Engineer: Let's start with the two sequences, both numbered sequentially along the chain shown. The target is a DUF3806 domain-containing protein from an Acidobacteriota bacterium: MNQLKAIEENAELVINGVGRMCGVQLDYDEKSVEWLDGYIKRNRKDFDEKTVEKMTNILGSFLGECIRRNFGGEWKISENGFGIIFDSKNAVYPFAKTEKHLRNGSEDSIVGLYKMIPVVFNK
The binder is a nanobody of 116 residues, and this is its starting sequence: QVQLQESGGGLVQAGGSLRLSCAASGNTSNVEVMGWYRQAPGKEREFVAGIFLIVTNYADSVKGRFTISRDNAKNTVYLQMNSLKPEDTAVYYCAAYDTFSRKIYWGQGTQVTVSS

Modelled complex:
């Protein structure tokens, strides 16, 4: 229950905190996911383990809210983890994807996931 | 619910240095982003520098001269200002974003004056 409130707070932190302090106007849209992709690319190599954990939670919340608000689905716990569930066959895991991008780089791009959802899940 | 107090401003000759401090007090557990803005007479308040975790960002006009840092144990953010120019003359404001209230809190400001 409070996990959804934390997700909302973290997503708003990206928009109204990080964006504003960086002079960038962000919203729950693809353009802002692209900005976030670049933010990870520019900064990830300087992150220690503690920062990766915090960034995963904050940036993963924003990515997931962009997905939920634009393509639907619901935040749920499944056997594959906590993610956005569209139906019995179709789910995405924004926290896991964000962590992979932070750790591995552009081969696990968050914008890549975002752009594939309407194609793969017929959204 | 978050109070910010700036210090360290003053008068300095061009080419000199100053270090600004901003101590945060009150309910600071959800203050995730802090930064510095400035306002020169007759101008709008402008972004100077921001810090989020270990990530920093700077206005183009101050890159290479100013450094922002944060001491989380003291809930204090710093702005090290080197190679100061008369154009840096302004009131410098500390800002903090609180994720719980979704509000930006501002300090009272500290005057920085750079003479030729």
């Amino acid at each position: 229950m409070n996990q959804l409130k934390a997700i909302e707070e973290n997503a708003e932190l990206v928009i109204n905190g990080v964006g504003r302090m960086c002079g960038v106007q962000l919203d729950y849209d693809e353009k802002s996911v692209e900005w976030l992709d670049g933010y990870i690319k520019r900064n990830r190599k300087d992150f220690d383990e503690k920062t990766v954990e915090k960034m995963t939670n904050i940036l993963g919340s924003f990515l997931g809210e962009c997905i939920r608000r634009n393509f639907g689905g619901e935040w749920k716990i499944s056997e594959n983890g906590f993610g956005i569930i569209f139906d019995s066959k179709n789910a995405v895991y924004p926290f896991a994807k964000t962590e992979k991008h932070l750790r591995n780089g552009s081969e696990d791009s968050i914008v890549g996931l975002y752009k594939m959802i309407p194609v793969v899940f017929n959204k | 619910q978050v109070q910010l107090q700036e210090s360290g401003g003053g008068l300095v000759q061009a080419g000199g240095s100053l270090r600004l401090s901003c101590a945060a007090s009150g309910n600071t557990s959800n203050v995730e982003v802090m930064g510095w803005y400035r306002q020169a007479p007759g101008k709008e308040r402008e972004f100077v520098a921001g810090i989020f975790l270990i990530v920093t960002n700077y206005a183009d006009s101050v890159k290479g001269r100013f450094t922002i840092s944060r001491d989380n144990a003291k809930n204090t953010v710093y702005l090290q200002m080197n190679s100061l120019k008369p154009e840096d003359t302004a009131v410098y404001y500390c800002a903090a974003y609180d994720t719980f209230s979704r509000k930006i809190y501002w300090g009272q400001g500290t005057q920085v004056t750079v003479s030729s």
Which part of the target are we looking at?

Analyst: A mostly helical surface. One stretch runs from E8 to C22 and includes L13, G17, V18, R20 and M21, with G23 just after it. Across from that lie Y39, N43, D46, T51, K54 and M55, with F47 in a loop. So the site mixes greasy patches with charged residues: acidic E8, E9 and E12, basic R20 and K54. Structures and binding effects here are all computed estimates, and only experiments could confirm them. I compare each variant with the parent sequence, meaning the best design so far.

Engineer: First mutation, in the binder's CDR3: Y to I at position 97. Would it make the binder better?

Analyst: Probably not; predicted binding looks worse, so the parent sequence stays. Isoleucine is greasy but lacks tyrosine's ring and hydroxyl. The model finds no dependable placement for the nanobody before or after the change, so there are no contacts to explain the result.

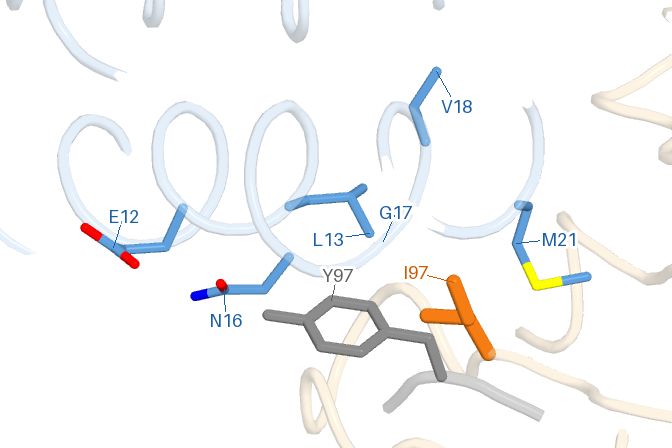
Y97I in close-up, with the old side chain in gray, the new one in orange and target residues including L13, N16, G17 and M21 in blue. Dashes in these pictures mark polar contacts in a single prediction; the discussion ignores those that don't recur across predictions.

Engineer: Now I to L at position 104, also in CDR3. Pick the right word for this variant's binding: stronger or weaker?

Analyst: Stronger, and by a wide predicted margin, so this variant becomes the parent sequence. The nanobody now has a confident modelled position, with L104 resting against the target's R20. Both side chains are greasy and equal in size, differing only in shape. With no reliable earlier contacts to compare, the size of the gain stays unexplained.

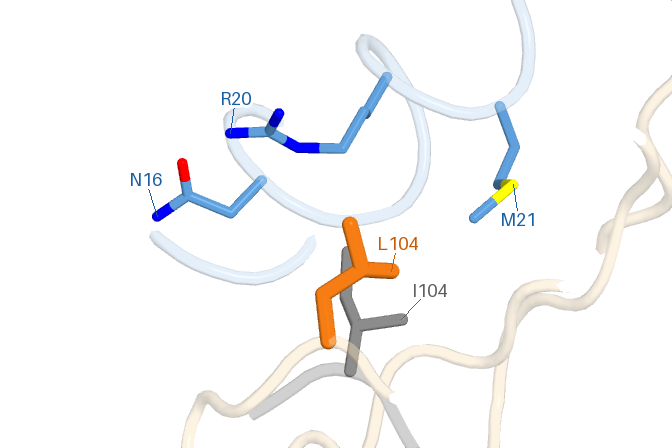
Close-up of I104L with target residues N16, R20 and M21.

Engineer: Same position, new parent: L to K at position 104. Real talk, is that bad news for binding?

Analyst: Yes, predicted binding suffers badly, and L104 stays. Leucine lay against the target's R20; with lysine, the confident placement is gone. A likely reason is that a greasy side chain has given way to a positive charge beside another positive charge.

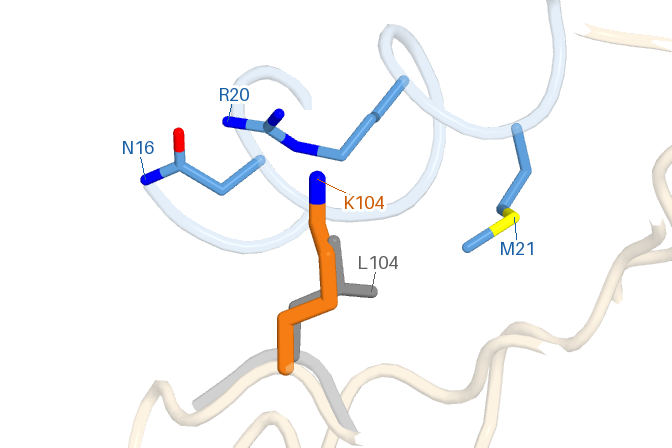
Close-up of L104K, laid onto the earlier design's pose, with target residues N16, R20 and M21.

Engineer: Next, three mutations together: V to A at position 33 in CDR1, and T to S at 99 and L to Y at 104 in CDR3. Say what they do to the interaction with the target.

Analyst: Nothing notable; the interaction is predicted to hold about level, and the parent sequence is kept. Y104 gains contacts with the target's N16 and M21, keeps R20, and its side chain hydrogen-bonds to the backbone of N16. Meanwhile A33 loses V18, S99 touches E9 and L13 only lightly, and the binder's Y97 lets go of G17. The gains and losses may roughly cancel, but the separate effects can't be told apart.

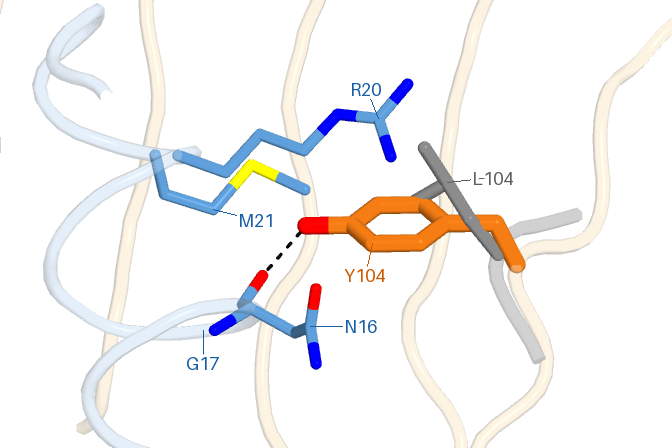
Close-up of L104Y with target residues N16, G17, R20 and M21.

Engineer: Assume R to Y at position 102, in CDR3, were introduced. Is binding to the target predicted to drop?

Analyst: Yes, predicted to drop sharply, so R102 remains. In the parent sequence this arginine lies along the target's E8 and E12 and forms a salt bridge with E8. Tyrosine has no positive charge to offer those acids, which probably matters here. The variant has no trustworthy modelled position.

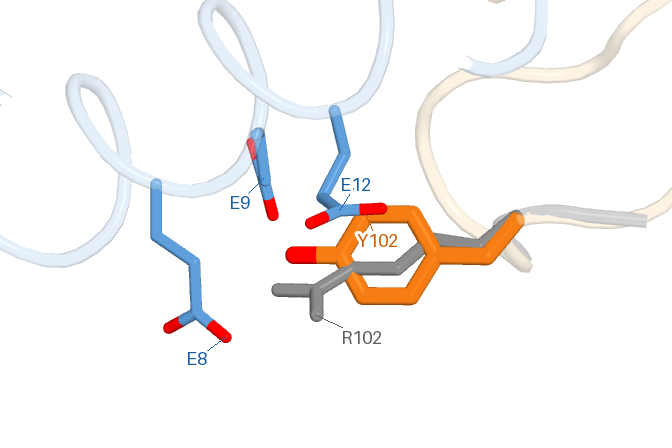
Close-up of R102Y with target residues E8, E9 and E12.

Engineer: Another triple: V to I at position 33 in CDR1, F to Y at 52 in CDR2, and Y to K at 97 in CDR3. Would these make the binder better?

Analyst: Probably not; it looks far worse in the predictions, and none of the three is carried forward. V33 had touched the target's G17, V18 and M21; F52 had covered L13, V18, M55 and I58; Y97 had sat on L13, N16 and G17. The model can no longer place the binder with confidence. Putting a charge at 97, against greasy L13, may contribute, but nothing here separates the three mutations.

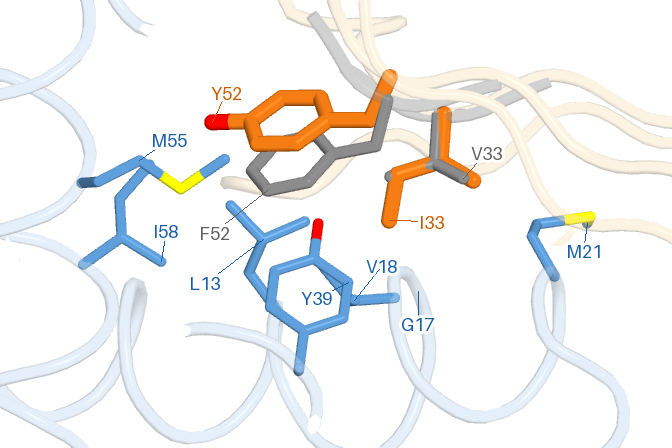
Close-up of F52Y and V33I, laid onto the earlier design's pose, with target residues including L13, V18, M21 and M55.

Engineer: Back to CDR3, with L to G at position 104. Pick the right word for its binding: stronger or weaker?

Analyst: Weaker, by a large predicted margin; the parent sequence keeps its leucine. Glycine has no side chain to lay against the target's R20, and that missing contact is the likely problem. The binder's modelled position becomes unreliable too.

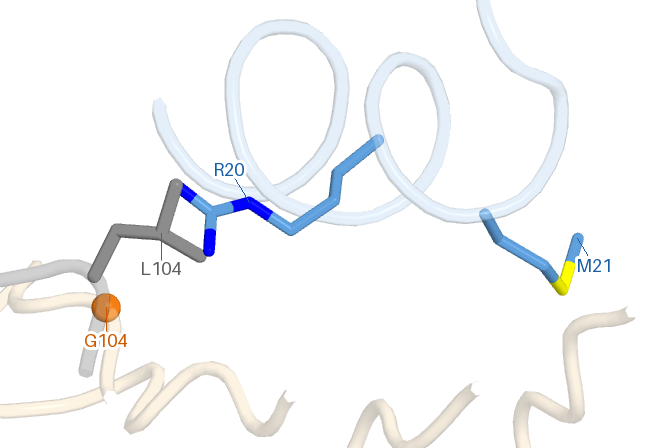
Close-up of L104G with target residues R20 and M21.

Engineer: F to Q at position 52, in CDR2. Real talk, is this bad news for binding?

Analyst: Yes, predicted binding suffers heavily, so F52 stays for now. The ring lies among the target's L13, V18, M55 and I58, a greasy neighborhood. Glutamine brings a polar amide that probably suits it poorly, and the model settles on no clear placement.

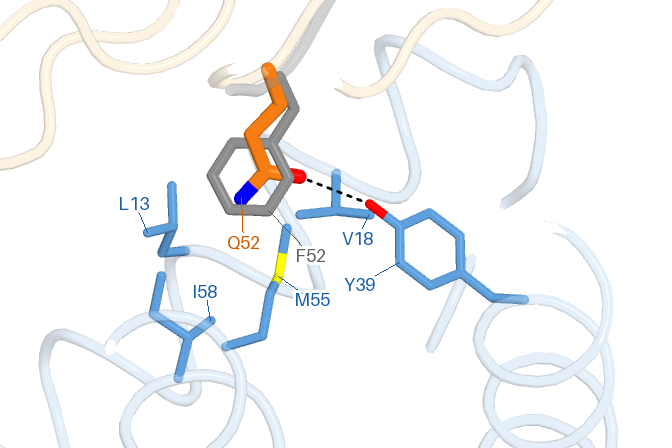
Close-up of F52Q with target residues L13, V18, Y39, M55 and I58.

Engineer: At position 104 again, L to E this time, facing that arginine. Say what it does to the interaction with the target.

Analyst: It loosens it severely, by prediction, and the parent sequence is unchanged. Glutamate's charge is opposite to that of the target's R20, yet no confident position survives. So like-charge repulsion can't be the whole story at 104. Losing the greasy side chain is an inference that fits lysine, glycine and glutamate alike.

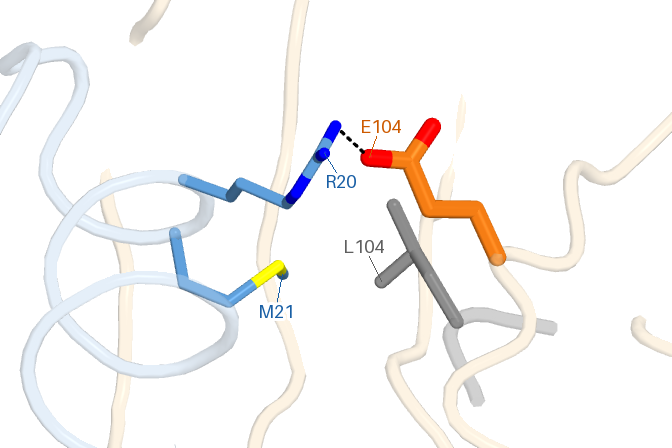
Close-up of L104E with target residues R20 and M21.

Engineer: Assume V to L at position 33, in CDR1, were introduced. Is binding to the target predicted to drop?

Analyst: Yes, predicted to drop a long way, and V33 is retained. Valine touches the target's G17, V18 and M21. Leucine is just as greasy but larger, so crowding is a plausible cause. The lack of a confident modelled position means the clash can't be seen directly.

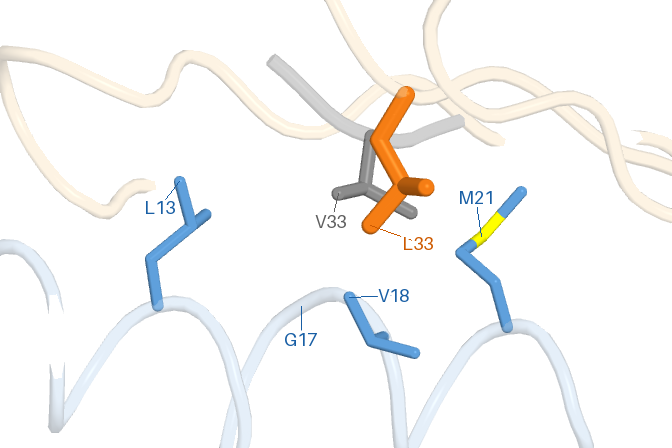
Close-up of V33L with target residues L13, G17, V18 and M21.

Engineer: Nearby in CDR1, G to E at position 35. Would it make the binder better?

Analyst: Probably not; it looks far worse in the predictions, so the glycine stays. G35 only grazes the target's M21, so little contact is at stake. The trouble more likely comes from what is added: a long, charged side chain close to a greasy methionine. The model offers no reliable placement for it.

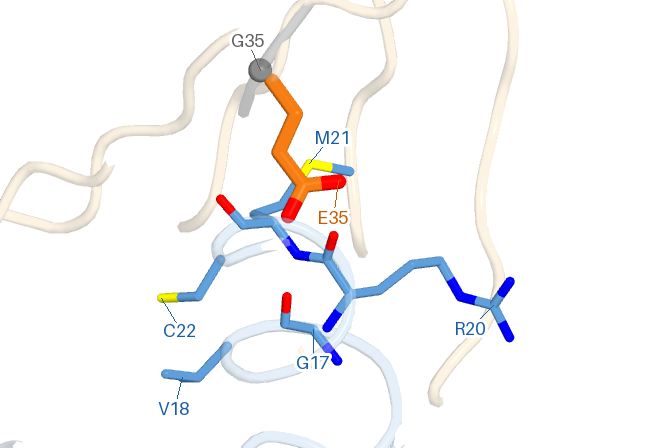
Close-up of G35E, laid onto the earlier design's pose, with target residues including G17, R20, M21 and C22.

Engineer: F to N at position 52, in CDR2. Pick the right word for this variant's binding: stronger or weaker?

Analyst: Weaker, again with a large predicted loss, and the parent sequence stands. Like glutamine, asparagine puts a polar amide where F52 had met the target's L13, V18, M55 and I58. Polarity is a reasonable explanation for both, though neither variant gives a dependable pose to check.

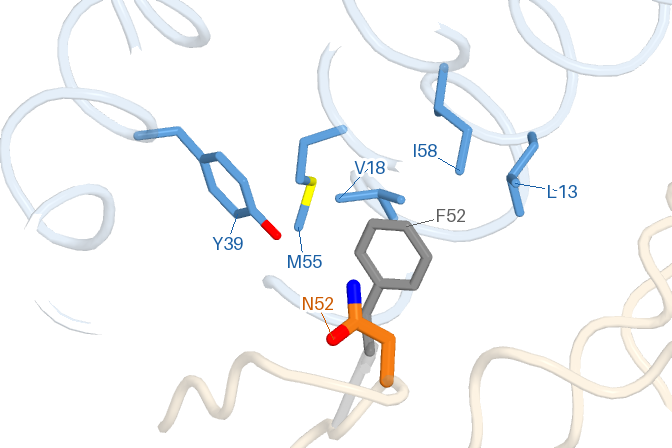
Close-up of F52N, laid onto the earlier design's pose, with target residues including L13, V18, M55 and I58.

Engineer: Three at once: L to F at position 53 and I to L at 54 in CDR2, plus Y to F at 97 in CDR3. Real talk, is that bad news for binding?

Analyst: Yes, predicted binding suffers greatly, and all three are dropped. L53 had covered the target's K54 and M55, I54 had met F47 and T51, and Y97 had sat on L13, N16 and G17. Every replacement is still greasy, so a loss of greasiness is not an obvious cause. The confident position disappears, and the blame can't be divided.

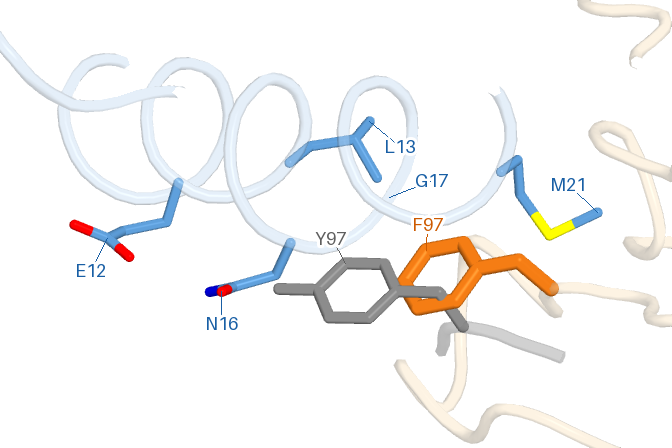
Close-up of Y97F with target residues including L13, N16, G17 and M21.

Engineer: V to N at position 55, in CDR2. Say what it does to the interaction with the target.

Analyst: It loosens it, by prediction, so V55 is kept. Valine nestles against the target's Y39, N43 and F47. Asparagine is polar, probably a poorer partner for the two aromatic rings, and the variant has no clear modelled position.

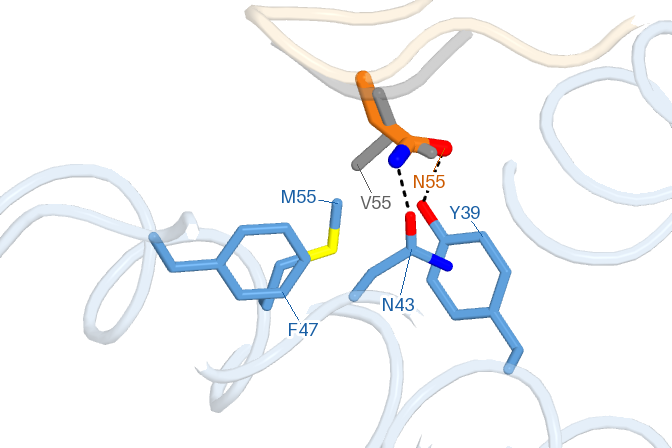
Close-up of V55N with target residues Y39, N43, F47 and M55.

Engineer: Position 52 once more, now F to V. Assume it were introduced. Is binding to the target predicted to drop?

Analyst: No, it's predicted to rise, and by a lot; this variant becomes the parent sequence. V52 itself touches only the target's V18, giving up L13, M55 and I58. Elsewhere, the binder's V33 reaches L13, Y37 meets R20, and the N57 side chain hydrogen-bonds to the backbone of M21. A smaller greasy residue may let its neighbors settle better.

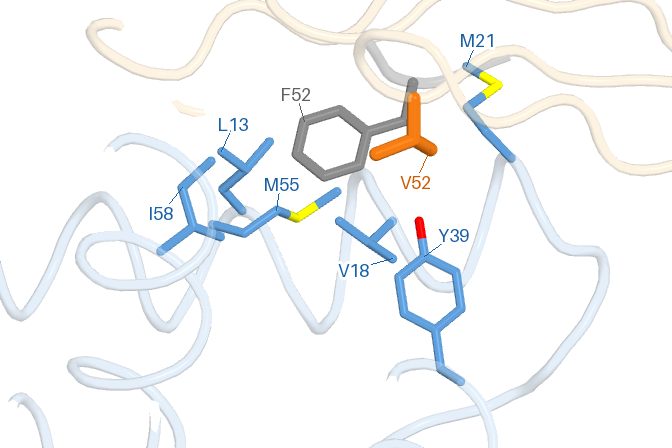
Close-up of F52V with target residues including L13, V18, M55 and I58.

Engineer: On that new parent, T to P at position 56 in CDR2, with T to S at 99 and F to S at 100 in CDR3. Would these make the binder better?

Analyst: Probably, yes; predicted binding improves, and the trio joins the parent sequence. The contacts don't explain why. Position 56 has no steady target contact before or after, S99 only brushes E9 and L13, and S100 keeps a faint touch on E9. The N57 hydrogen bond to M21 is even lost. Credit belongs to the set, not to any one mutation.

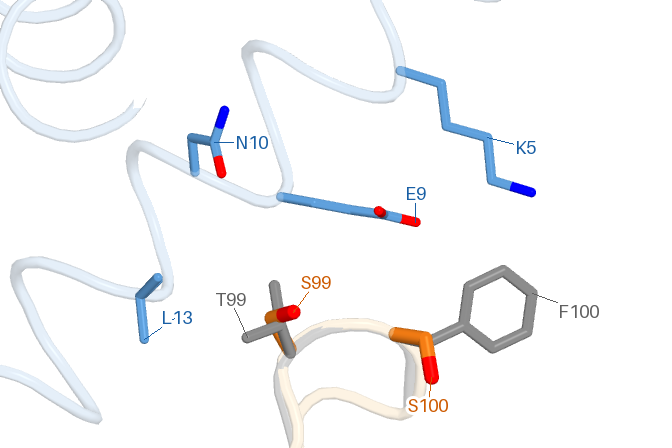
Close-up of T99S and F100S with target residues K5, E9, N10 and L13.

Engineer: What about putting the ring back, V to F at position 52? Pick the right word for its binding: stronger or weaker?

Analyst: Weaker, by a wide predicted margin, so V52 holds its place. Phenylalanine actually touches more of the target: Y39, M55, I58 and L59 as well as V18. Y37 also gains M21, but V33 loses L13. The bulkier ring may disturb its neighbors, though contacts alone would not have foretold so large a loss.

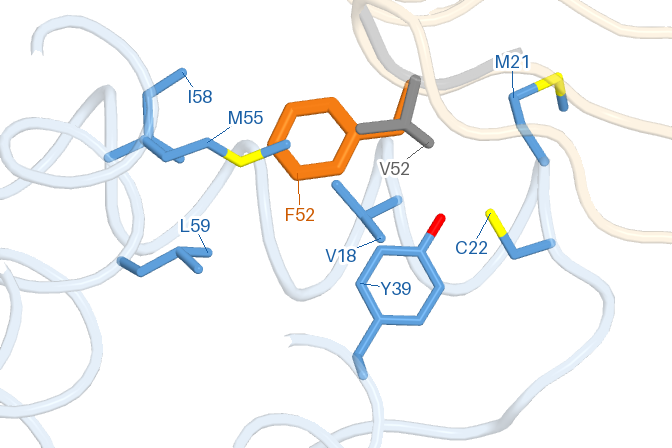
Close-up of V52F with target residues including V18, Y39, M55 and I58.

Engineer: Three more together: V to T at position 33 in CDR1, N to T at 57 in CDR2, and L to P at 104 in CDR3. Real talk, is this bad news for binding?

Analyst: Yes, predicted binding suffers, and the parent sequence is retained. T33 loses the target's L13, P104 barely reaches R20, and the binder's I54 drops F47. T57 still meets C22, while S99 gains L13. The weaker greasy contacts at 33 and 104 fit the result, but the mutations came as a group.

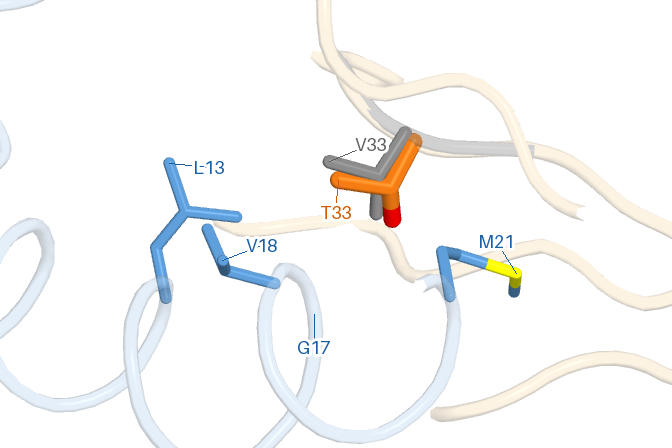
Close-up of V33T with target residues L13, G17, V18 and M21.

Engineer: And L to G at position 53, in CDR2. Say what it does to the interaction with the target.

Analyst: It loosens it drastically, by prediction, and L53 stays. Leucine had covered the target's K54 and M55; glycine, with no side chain, holds neither. The loss spreads: Y37 no longer meets R20, and I54 gives up both F47 and T51. Losing that greasy anchor probably unsettles the surrounding contacts.

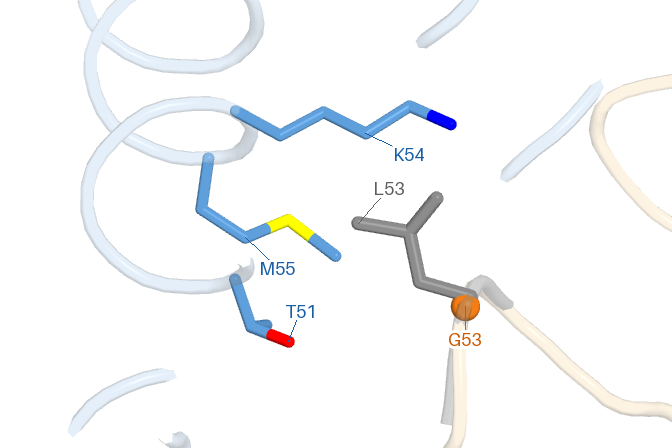
Close-up of L53G with target residues T51, K54 and M55.

Engineer: So which design finishes as the overall best?

Analyst: The one carrying I104L, F52V, T56P, T99S and F100S. It is predicted to bind far better than the starting sequence, with a confident modelled interface: QVQLQESGGGLVQAGGSLRLSCAASGNTSNVEVMGWYRQAPGKEREFVAGIVLIVPNYADSVKGRFTISRDNAKNTVYLQMNSLKPEDTAVYYCAAYDSSSRKLYWGQGTQVTVSS

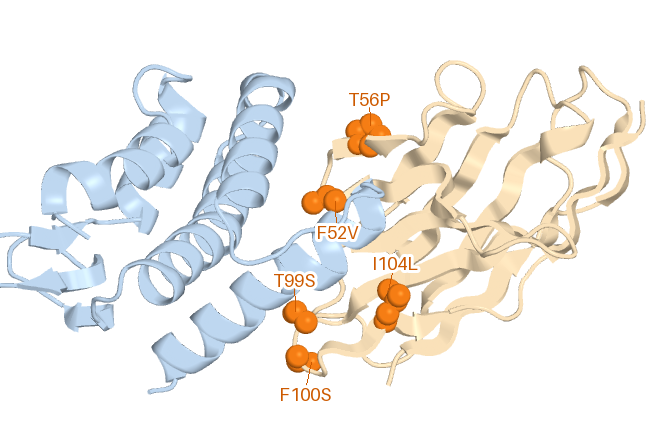
The whole final complex, with the target in pale blue, the binder in pale orange and the side chains that differ from the start as orange spheres.

Engineer: What does this target want from a binder, then?

Analyst: The predictions favor compact greasy side chains in the middle. At 52, valine does best beside the target's V18; phenylalanine, glutamine and asparagine all fare much worse. At 33, valine suits L13, G17 and M21, and the larger leucine is strongly disfavored. Alanine and threonine were tried there only in groups, so their own effects are open. In CDR2, keep L53 over K54 and M55, and V55 against Y39, N43 and F47. I54 meets F47 and T51, but was never tested alone.

At 104, leucine suits R20. Lysine, glutamate and glycine are all predicted to be poor, while tyrosine held level in a group and may be tolerable. Charge matters at the edges: R102 pairs with E8, and E32 forms a salt bridge with K54, though E32 was never varied. Y97 covers L13, N16 and G17, and no replacement there helped, alone or in company. Two framework residues of the binder also contribute: Y37 at R20, and F47 against M21, C22 and G23.

What to avoid is a charge or polar amide facing the greasy patches, extra bulk at 33 or 52, and a large charged residue at 35. More contact is not always better, as phenylalanine at 52 shows. The gain from changing 56, 99 and 100 together remains unexplained, so treat it as a package.